# Substitutions in an antibody Fv against a thioredoxin-like domain

Our target is a thioredoxin-like fold domain-containing protein from Candidatus Giovannonibacteria.

Target sequence: MASLQSLSVPGCVECKKFDDWWSKNSPLFPGVKYEKIVMGEDPRWQELVLKYQIMSSPGILVDGELFSSGGVNTAKLTEKLSAIGGSALGGKELGG

Starting Fv, numbered sequentially along each chain: VH: EVQLVESGGGLVKPGGSLKLSCAASGFTFSDYLMSWVRQSPEKRLEWVATITKDGSGTYYPDSVKGRFTISRDNAKNTLYLQMSSLRSDDTAIYYCTRITKYDSALAYWGQGTILTVSS VL: DIVVTQSPKFMSTSAGDRVSITCKARQDVYDFLNWYQQKPGQSPKLLIYRASNRFTGVPDRFTGSGSGTDFTLTISSVQSEDVADYFCQQGLQAKTTFGAGTKLELK

Predicted starting complex, target first:
């Protein structure tokens, strides 16, 4: 089972875009366990920002490694998640 | 009462080494991220090191990376800064600071200890 | 690094005046912007955290406002004990950065 974590800030536009995308597309990735970590609220947030050198929000971690910081390339994320434990045909998630 | 007391500052020649200490009291030391912040003679504040609660992670700006090492002894409630390859632009007051759990604010500062690097 | 630019560098005012100090971040720091006061011969002390929250013991005349990239510290009625240097600090990134400071003096 693959893990997907986002480090998000309340009111962050890119974070909301990612949340909306995941809400619509998560059924394509049944083998992925998702967790949202809110910066400034979750007690783990400072050490995660330090460890991964998070430069902007959201920070996306796949299997405990930094995938991206800031805007999210969902086509590339789909490829990564499909290769590990998601759907083989990730292109549909972008069409909504 | 939260108290942070720095010590170990002094006069050092360029290329020299010095170790700073910070004694902490009045709180559970191991529950907090800790940092060193320095203030130049021009009053500029610069972050120089951060250490995780258990000491397993250490972080530095490029200006001191490879020359400074932050460490902590949670059993002794003490924070350290080992400095080497010192340069004249390392001359500053060095402050021990406790980082707030949720805001990344520096709520408590020690009185500072002075490092002077001069030939 | 997120540069934070503070203005003015110097401010000379009269007791009872309203003054404002600004801090501009080069990129969005959301509300992770903190303010410090440093009186002559003392270490810095936290005044305002997360843009607008007064730290314990800070008088009501100190108000923080703003979000994103533009932040303001306002002193509604300057007192003689407010003579100090004031600094802003972004706390979003691990590589925290400080403004260059504002020196407040009384005429």
């Amino acid at each position: 089972m693959a893990s997907l974590q986002s480090l998000s800030v309340p009111g962050c536009v890119e974070c909301k875009k990612f949340d909306d995308w995941w809400s619509k597309n998560s059924p394509l990735f049944p083998g992925v366990k998702y967790e949202k970590i809110v910066m400034g609220e979750d007690p783990r947030w400072q050490e995660l920002v330090l460890k991964y050198q998070i430069m902007s929000s959201p920070g996306i971690l796949v299997d405990g490694e930094l995938f991206s910081s800031g805007g999210v390339n969902t086509a590339k994320l789909t490829e990564k998640l499909s290769a590990i434990g998601g759907s083989a045909l990730g292109g549909k998630e972008l069409g909504g | 009462e939260v108290q942070l007391v720095e010590s170990g500052g002094g006069l050092v020649k360029p290329g020299g080494s010095l170790k700073l200490s910070c004694a902490a009291s009045g709180f559970t030391f191991s529950d907090y991220l800790m940092s060193w912040v320095r203030q130049s003679p021009e009053k500029r504040l610069e972050w120089v090191a951060t250490i995780t609660k258990d000491g397993s992670g250490t972080y530095y700006p490029d200006s001191v990376k490879g020359r400074f090492t932050i460490s902590r002894d949670n059993a002794k409630n003490t924070l350290y800064l080992q400095m080497s390859s010192l340069r004249s632009d390392d001359t500053a007051i060095y402050y021990c600071t406790r980082i707030t759990k949720y805001d990344s604010a520096l709520a408590y500062w020690g009185q500072g200890t002075i490092l002077t690097v001069s030939s | 690094d997120i540069v934070v630019t503070q203005s003015p560098k110097f401010m000379s005012t009269s007791a009872g005046d309203r003054v404002s100090i600004t801090c501009k971040a080069r990129q969005d720091v959301y509300d992770f912007l903190n303010w410090y006061q440093q009186k002559p011969g003392q270490s810095p002390k936290l005044l305002i955290y997360r843009a607008s929250n007064r730290f314990t013991g800070v008088p009501d005349r100190f108000t923080g406002s703003g979000s994103g990239t533009d932040f303001t510290l306002t002193i509604s009625s300057v007192q003689s004990e407010d003579v100090a240097d004031y600094f802003c600090q972004q706390g979003l990134q691990a590589k925290t950065t400080f403004g260059a400071g504002t020196k407040l003096e009384l005429k």

Every structure and binding outcome here is a prediction from modeled complexes, not a measurement.

## H:p.Leu33Gly

We begin with H:p.Leu33Gly, which is predicted to be damaging. (H: and L: mark the antibody's heavy and light chains; unprefixed residues are the target's.) H:Leu33, in CDR-H1, rests against Gln46, Glu47 and Leu50 on a target helix. With glycine, the model cannot place the antibody reliably, probably because that nonpolar support is gone. The starting design remains our baseline.

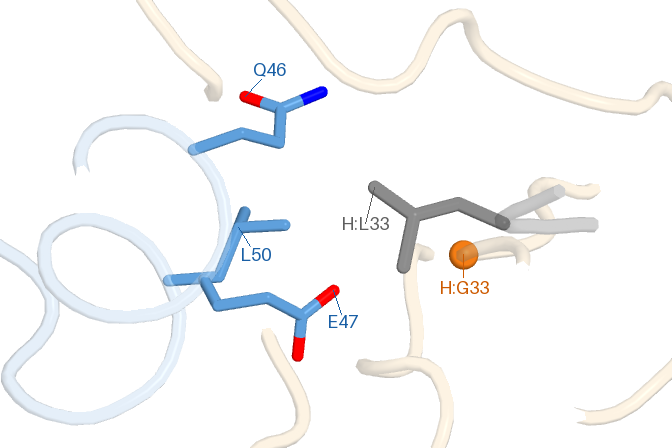
H:p.Leu33Gly beside Gln46, Glu47 and Leu50, with the old side chain gray, the new one orange and target residues blue. Here and below, any dashes link polar atoms that lie close in one sampled model; the text counts only contacts that most of the models share.

## L:p.Lys95Tyr

With L:p.Lys95Tyr, predicted affinity rises. The CDR-L3 lysine has no lasting contact, and tyrosine only grazes Gln53. Elsewhere, H:Lys101 gains a backbone hydrogen bond to Trp45, while L:Gln93 loses its bond to the Met55 backbone. The benefit may therefore be indirect, through how the loops settle. This becomes the baseline.

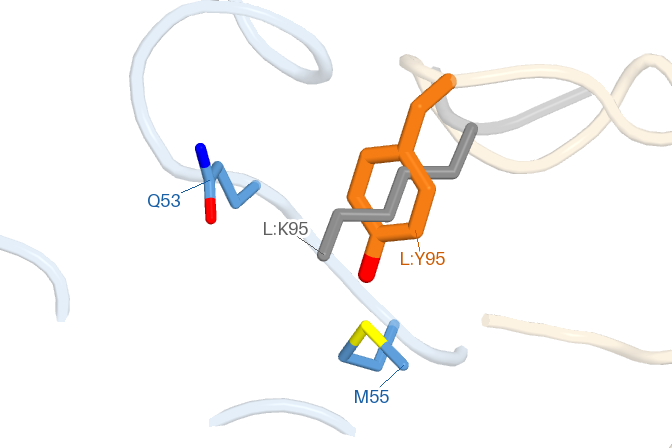
L:p.Lys95Tyr with Gln53 and Met55.

## L:p.Phe32Asn

Next comes L:p.Phe32Asn, and it ranks lower. In CDR-L1, phenylalanine covers Val9, Met39, Gly40 and Trp45; asparagine keeps only Met39. CDR-H3 finds new contacts with Met39, Gly40 and Pro43 but gives up hydrogen bonds to Trp45 and Gln46. A small polar amide seems a poor cover for this largely hydrophobic patch, and phenylalanine stays.

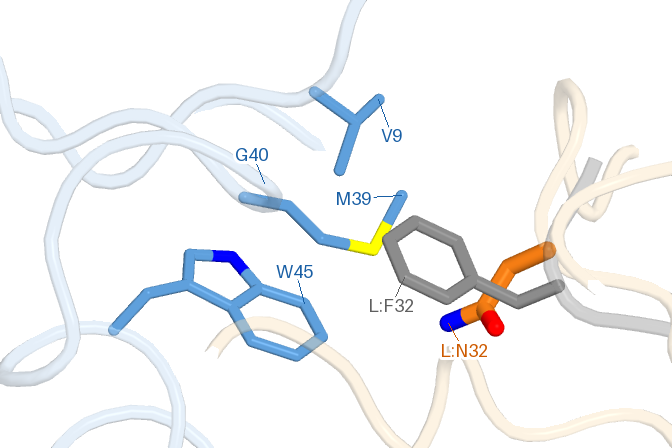
L:p.Phe32Asn with Val9, Met39, Gly40 and Trp45.

## H:p.Lys101Ala and L:p.Tyr30Met

This round combines H:p.Lys101Ala with L:p.Tyr30Met, and predicted affinity falls sharply. In the baseline, H:Lys101 makes its backbone bond to Trp45, while L:Tyr30 lies against Val9, Cys12 and Ser57 and hydrogen-bonds to the Ser57 backbone. The variant has no dependable modeled arrangement, and we cannot divide the blame between its substitutions. Neither is kept.

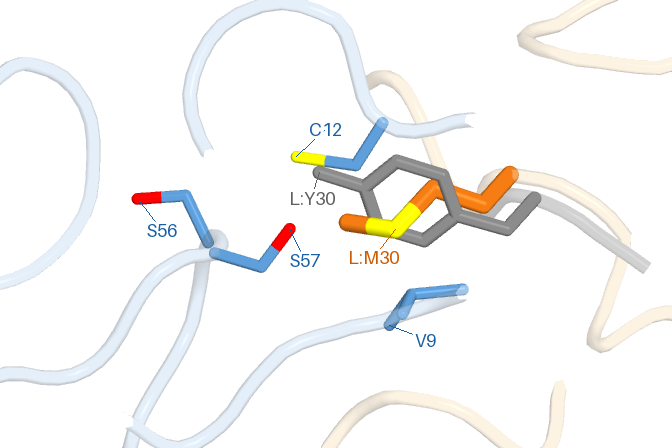
L:p.Tyr30Met with Val9, Cys12, Ser56 and Ser57.

## L:p.Tyr30Leu and L:p.Tyr95Phe

Together, L:p.Tyr30Leu and L:p.Tyr95Phe make the antibody less likely to bind, by the model. L:Leu30 reaches only Val9, although L:Phe95 now leans on Leu50 and Gln53. L:Phe32 also loses Val9, and L:Gln27 loses a hydrogen bond to the Met55 backbone. Thinner CDR-L1 contact is a plausible cause, though the pairing leaves that open. The baseline stands.

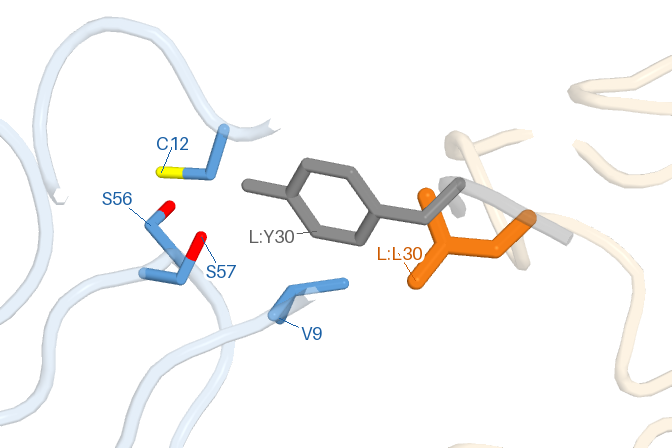
L:p.Tyr30Leu with Val9, Cys12, Ser56 and Ser57.

## H:p.Tyr59Ile and H:p.Tyr102Arg

The pair H:p.Tyr59Ile and H:p.Tyr102Arg is predicted to be tolerated. In CDR-H2, isoleucine keeps Leu50 and trades Lys51 for Gln53. In CDR-H3, tyrosine lies on Gly40 and Glu41; arginine stays on Glu41, hydrogen-bonds to that residue's backbone, and uses its own backbone to bond with Trp45. But H:Lys101, L:Gln27 and L:Tyr30 lose hydrogen bonds, while L:Gln93 regains its own. Gains and losses appear to cancel, and we keep the baseline.

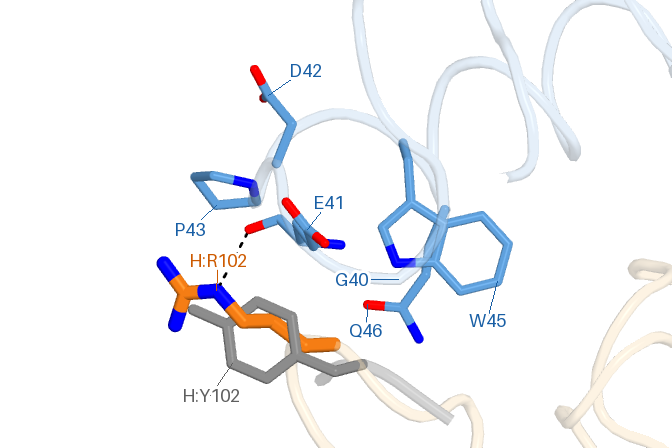
H:p.Tyr102Arg with the target stretch from Gly40 to Gln46.

## H:p.Thr52Ser and H:p.Asp103Glu

With H:p.Thr52Ser and H:p.Asp103Glu, the ranking hardly moves. Serine, a methyl group smaller than threonine, only brushes Glu47, where threonine sits snugly. Aspartate's faint contact with Trp45 disappears with glutamate. Neither contact seems to carry much weight, and the baseline is unchanged.

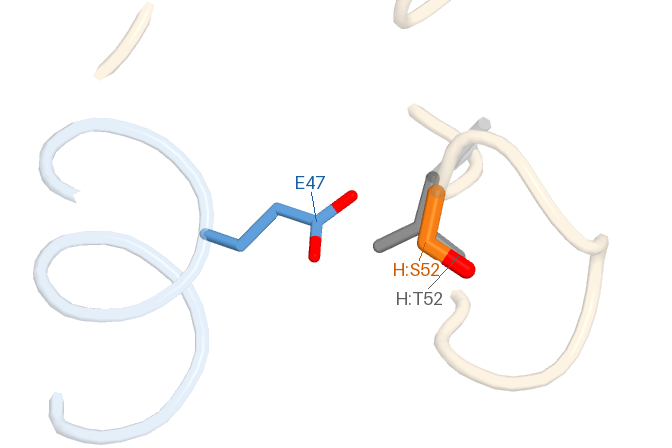
H:p.Thr52Ser beside Glu47.

## H:p.Leu33Ile

H:p.Leu33Ile leaves predicted affinity about level. Leucine in this baseline touches Gln46 and Glu47, and isoleucine adds Leu50. The backbone bond to Trp45 passes from H:Lys101 to H:Tyr102. An aliphatic side chain of the same size apparently does the same job, so leucine stays.

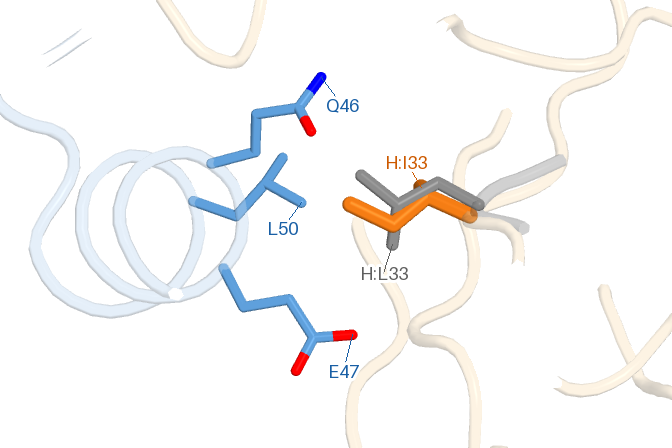
H:p.Leu33Ile with Gln46, Glu47 and Leu50.

## H:p.Tyr59Phe and H:p.Ser104Arg

Now take H:p.Tyr59Phe with H:p.Ser104Arg: the design ranks far lower. In the baseline, H:Tyr59 meets Leu50 and Lys51, while H:Ser104 nestles against Trp45 and hydrogen-bonds to Gln46. The model finds no convincing placement for the variant. Arginine may be too large for serine's place, but the missing tyrosine hydroxyl is not tested separately. We drop both.

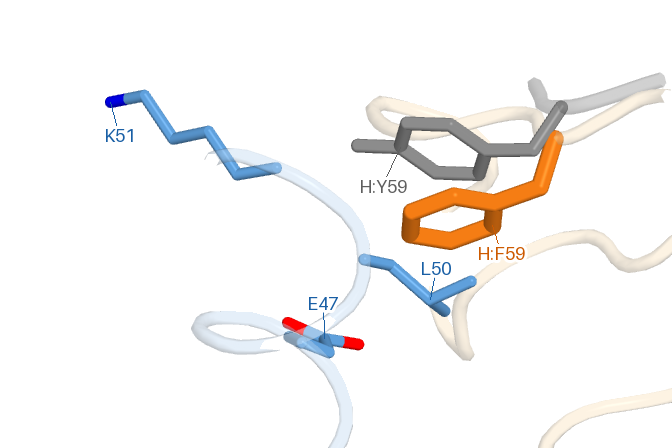
H:p.Tyr59Phe laid onto the earlier design's pose, with Glu47, Leu50 and Lys51.

## L:p.Tyr30Leu and L:p.Arg50Tyr

Combining L:p.Tyr30Leu with L:p.Arg50Tyr is predicted to be severely damaging. The pair removes the ring lying on Val9, Cys12 and Ser57, along with a CDR-L2 arginine that just skims Gly40. The variant's placement is too uncertain for contacts to explain the result. Either substitution could contribute, and neither goes forward.

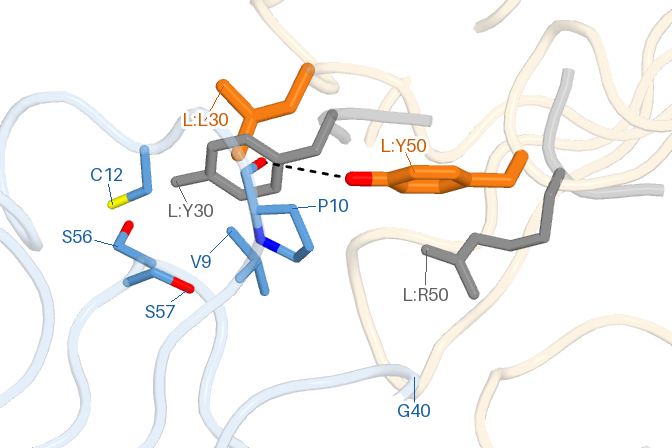
L:p.Tyr30Leu and L:p.Arg50Tyr with Val9, Pro10, Cys12, Gly40, Ser56 and Ser57.

## H:p.Leu33Tyr

For H:p.Leu33Tyr, predicted affinity falls steeply. Leucine fits against Gln46 and Glu47, whereas with tyrosine the model settles on no trustworthy complex. Set this beside glycine and isoleucine, and we can infer a size window: a medium side chain fits against the helix, and a ring probably crowds it. We retain leucine.

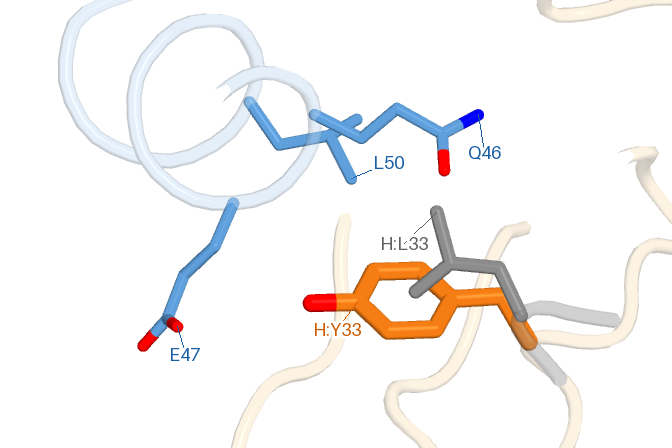
H:p.Leu33Tyr with Gln46, Glu47 and Leu50.

## L:p.Tyr30Pro

The substitution L:p.Tyr30Pro ranks lower. Proline holds on to Val9 but loses Cys12 and Ser57, hydrogen bond included, and L:Gln27 lets go of the Met55 backbone. Its compact ring presumably cannot span these target loops, and it may also constrain CDR-L1. Tyrosine stays.

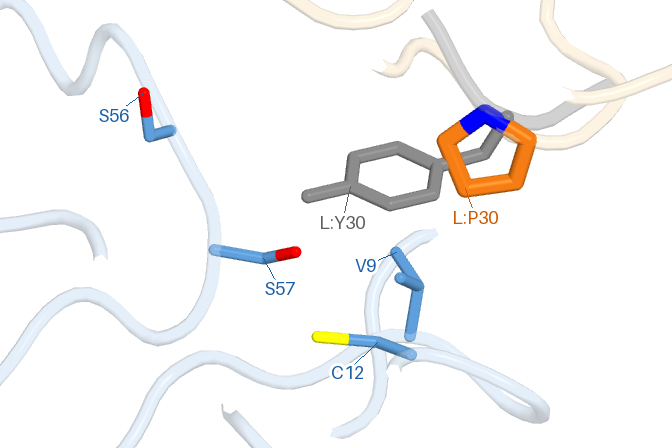
L:p.Tyr30Pro with Val9, Cys12, Ser56 and Ser57.

## L:p.Phe55His and L:p.Ala94Ser

The combination of L:p.Phe55His and L:p.Ala94Ser is predicted to be advantageous. Neither phenylalanine nor histidine at L:55, in CDR-L2, has a stable target contact. In CDR-L3, alanine touches Leu50, and serine touches Val49 as well. That closer fit may help, but so might an indirect effect of histidine. Both enter the baseline.

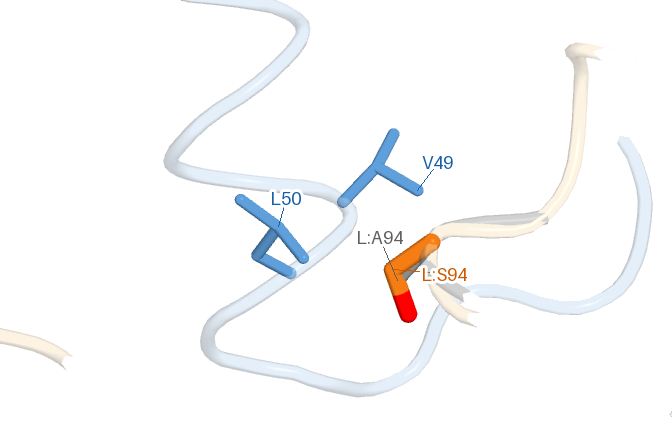
L:p.Ala94Ser with Val49 and Leu50.

## L:p.Tyr30Phe

Against this new baseline, L:p.Tyr30Phe is predicted to be tolerated. Tyrosine here contacts Val9 and Ser57 and bonds to the Ser57 backbone. Phenylalanine gives up the bond but covers Val9, Cys12 and Ser57. This suggests that the ring matters more than the hydroxyl. With no clear gain, we keep tyrosine.

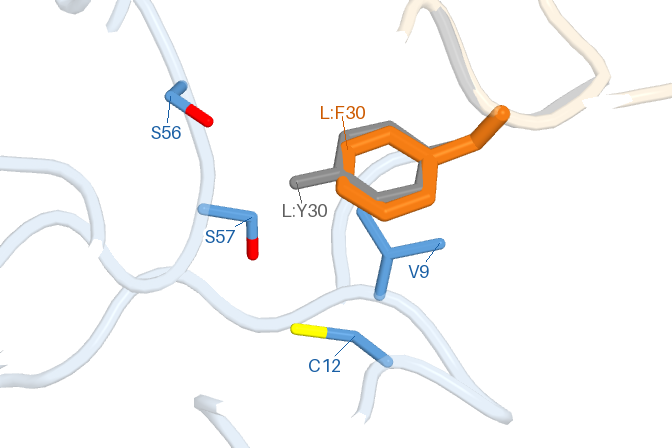
L:p.Tyr30Phe with Val9, Cys12, Ser56 and Ser57.

## L:p.Tyr30Lys

With L:p.Tyr30Lys, the antibody is much less likely to bind, by the model. Lysine retains only Val9, losing tyrosine's hold on Ser57. H:Thr50 also parts from Leu50, and L:Gln27 from the Met55 backbone. A flexible, charged chain seems ill suited to a surface that takes a flat ring. The baseline holds.

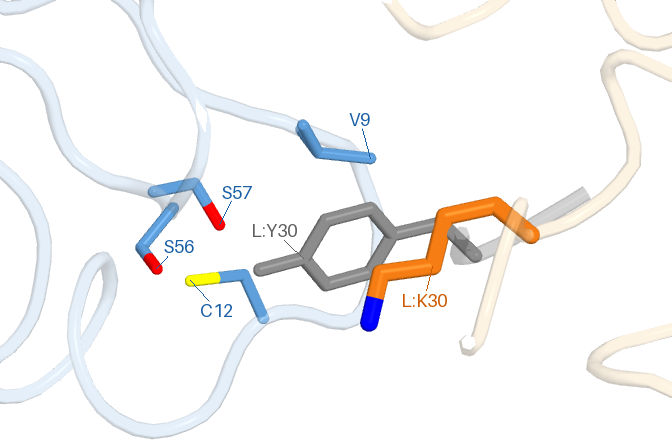
L:p.Tyr30Lys with Val9, Cys12, Ser56 and Ser57.

## H:p.Thr100Ser

H:p.Thr100Ser ranks higher. Both residues make the same backbone hydrogen bond from CDR-H3 to Gln46, so we look elsewhere. L:Leu92 gains contact with Met39 and L:Tyr95 with Leu50, while H:Thr50 loses Leu50 and H:Ser104 loses Trp45. Removing a methyl group may let the loops seat differently, though the contacts do not settle the cause. We carry serine forward.

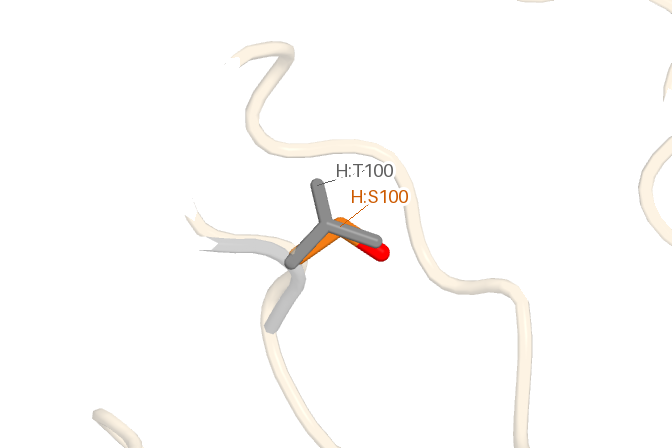
H:p.Thr100Ser, with no target residue close enough to be drawn.

## H:p.Leu33Phe and H:p.Ser104Thr

When H:p.Leu33Phe joins H:p.Ser104Thr, predicted affinity falls a long way. Phenylalanine still meets Gln46 and Glu47, but threonine lacks serine's hydrogen bond to Gln46 and only grazes Trp45. L:Gln93 picks up Met55, yet the backbone bonds from H:Lys53 to Glu47 and H:Lys101 to Trp45 vanish, and H:Tyr102 leaves Gly40. Added bulk at either site could be displacing the heavy chain from the helix. Neither substitution is kept.

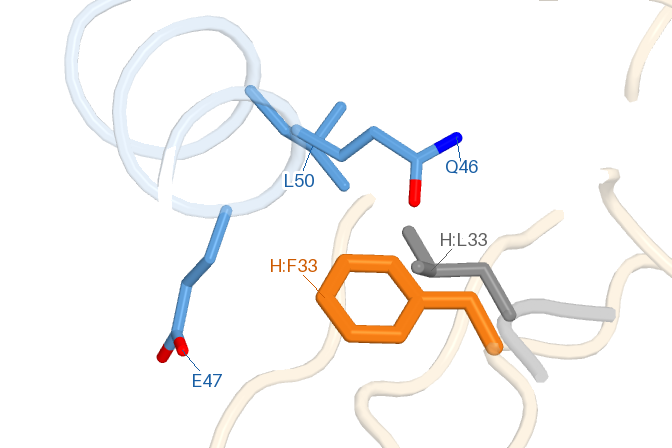
H:p.Leu33Phe with Gln46, Glu47 and Leu50.

## The resulting design

The best design carries H:p.Thr100Ser, L:p.Phe55His, L:p.Ala94Ser and L:p.Lys95Tyr. It ranks far higher than the start, and its interface is modeled with confidence.

Final sequence: VH: EVQLVESGGGLVKPGGSLKLSCAASGFTFSDYLMSWVRQSPEKRLEWVATITKDGSGTYYPDSVKGRFTISRDNAKNTLYLQMSSLRSDDTAIYYCTRISKYDSALAYWGQGTILTVSS VL: DIVVTQSPKFMSTSAGDRVSITCKARQDVYDFLNWYQQKPGQSPKLLIYRASNRHTGVPDRFTGSGSGTDFTLTISSVQSEDVADYFCQQGLQSYTTFGAGTKLELK

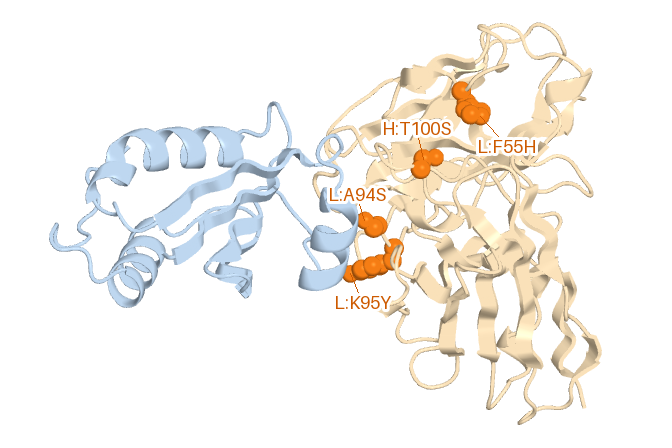
The whole final complex, with the target pale blue, the binder pale orange and side chains that differ from the start as orange spheres.

## What this target wants

So what do the predictions favor? Along the helix from Trp45 to Lys51, they favor a close heavy-chain fit: leucine or isoleucine at H:33, and serine at H:100 and H:104. H:Lys53, H:Ser100 and H:Lys101 make backbone hydrogen bonds to Glu47, Gln46 and Trp45, respectively. Leu50 is covered by H:Tyr59, the small L:Ser94 and the aromatic L:Tyr95, although serine's benefit is seen only together with L:His55.

Around Val9, they favor aromatic rings from the light chain: tyrosine or phenylalanine at L:30, reaching Cys12 and Ser57, and phenylalanine at L:32, reaching Met39, Gly40 and Trp45. Positions H:52, H:59, H:102 and H:103 look more forgiving, on the evidence of paired substitutions.

The predictions argue against glycine or a ring at H:33, nonaromatic residues at L:30, and asparagine at L:32. Larger side chains at H:104 are suspect too, though never tested alone.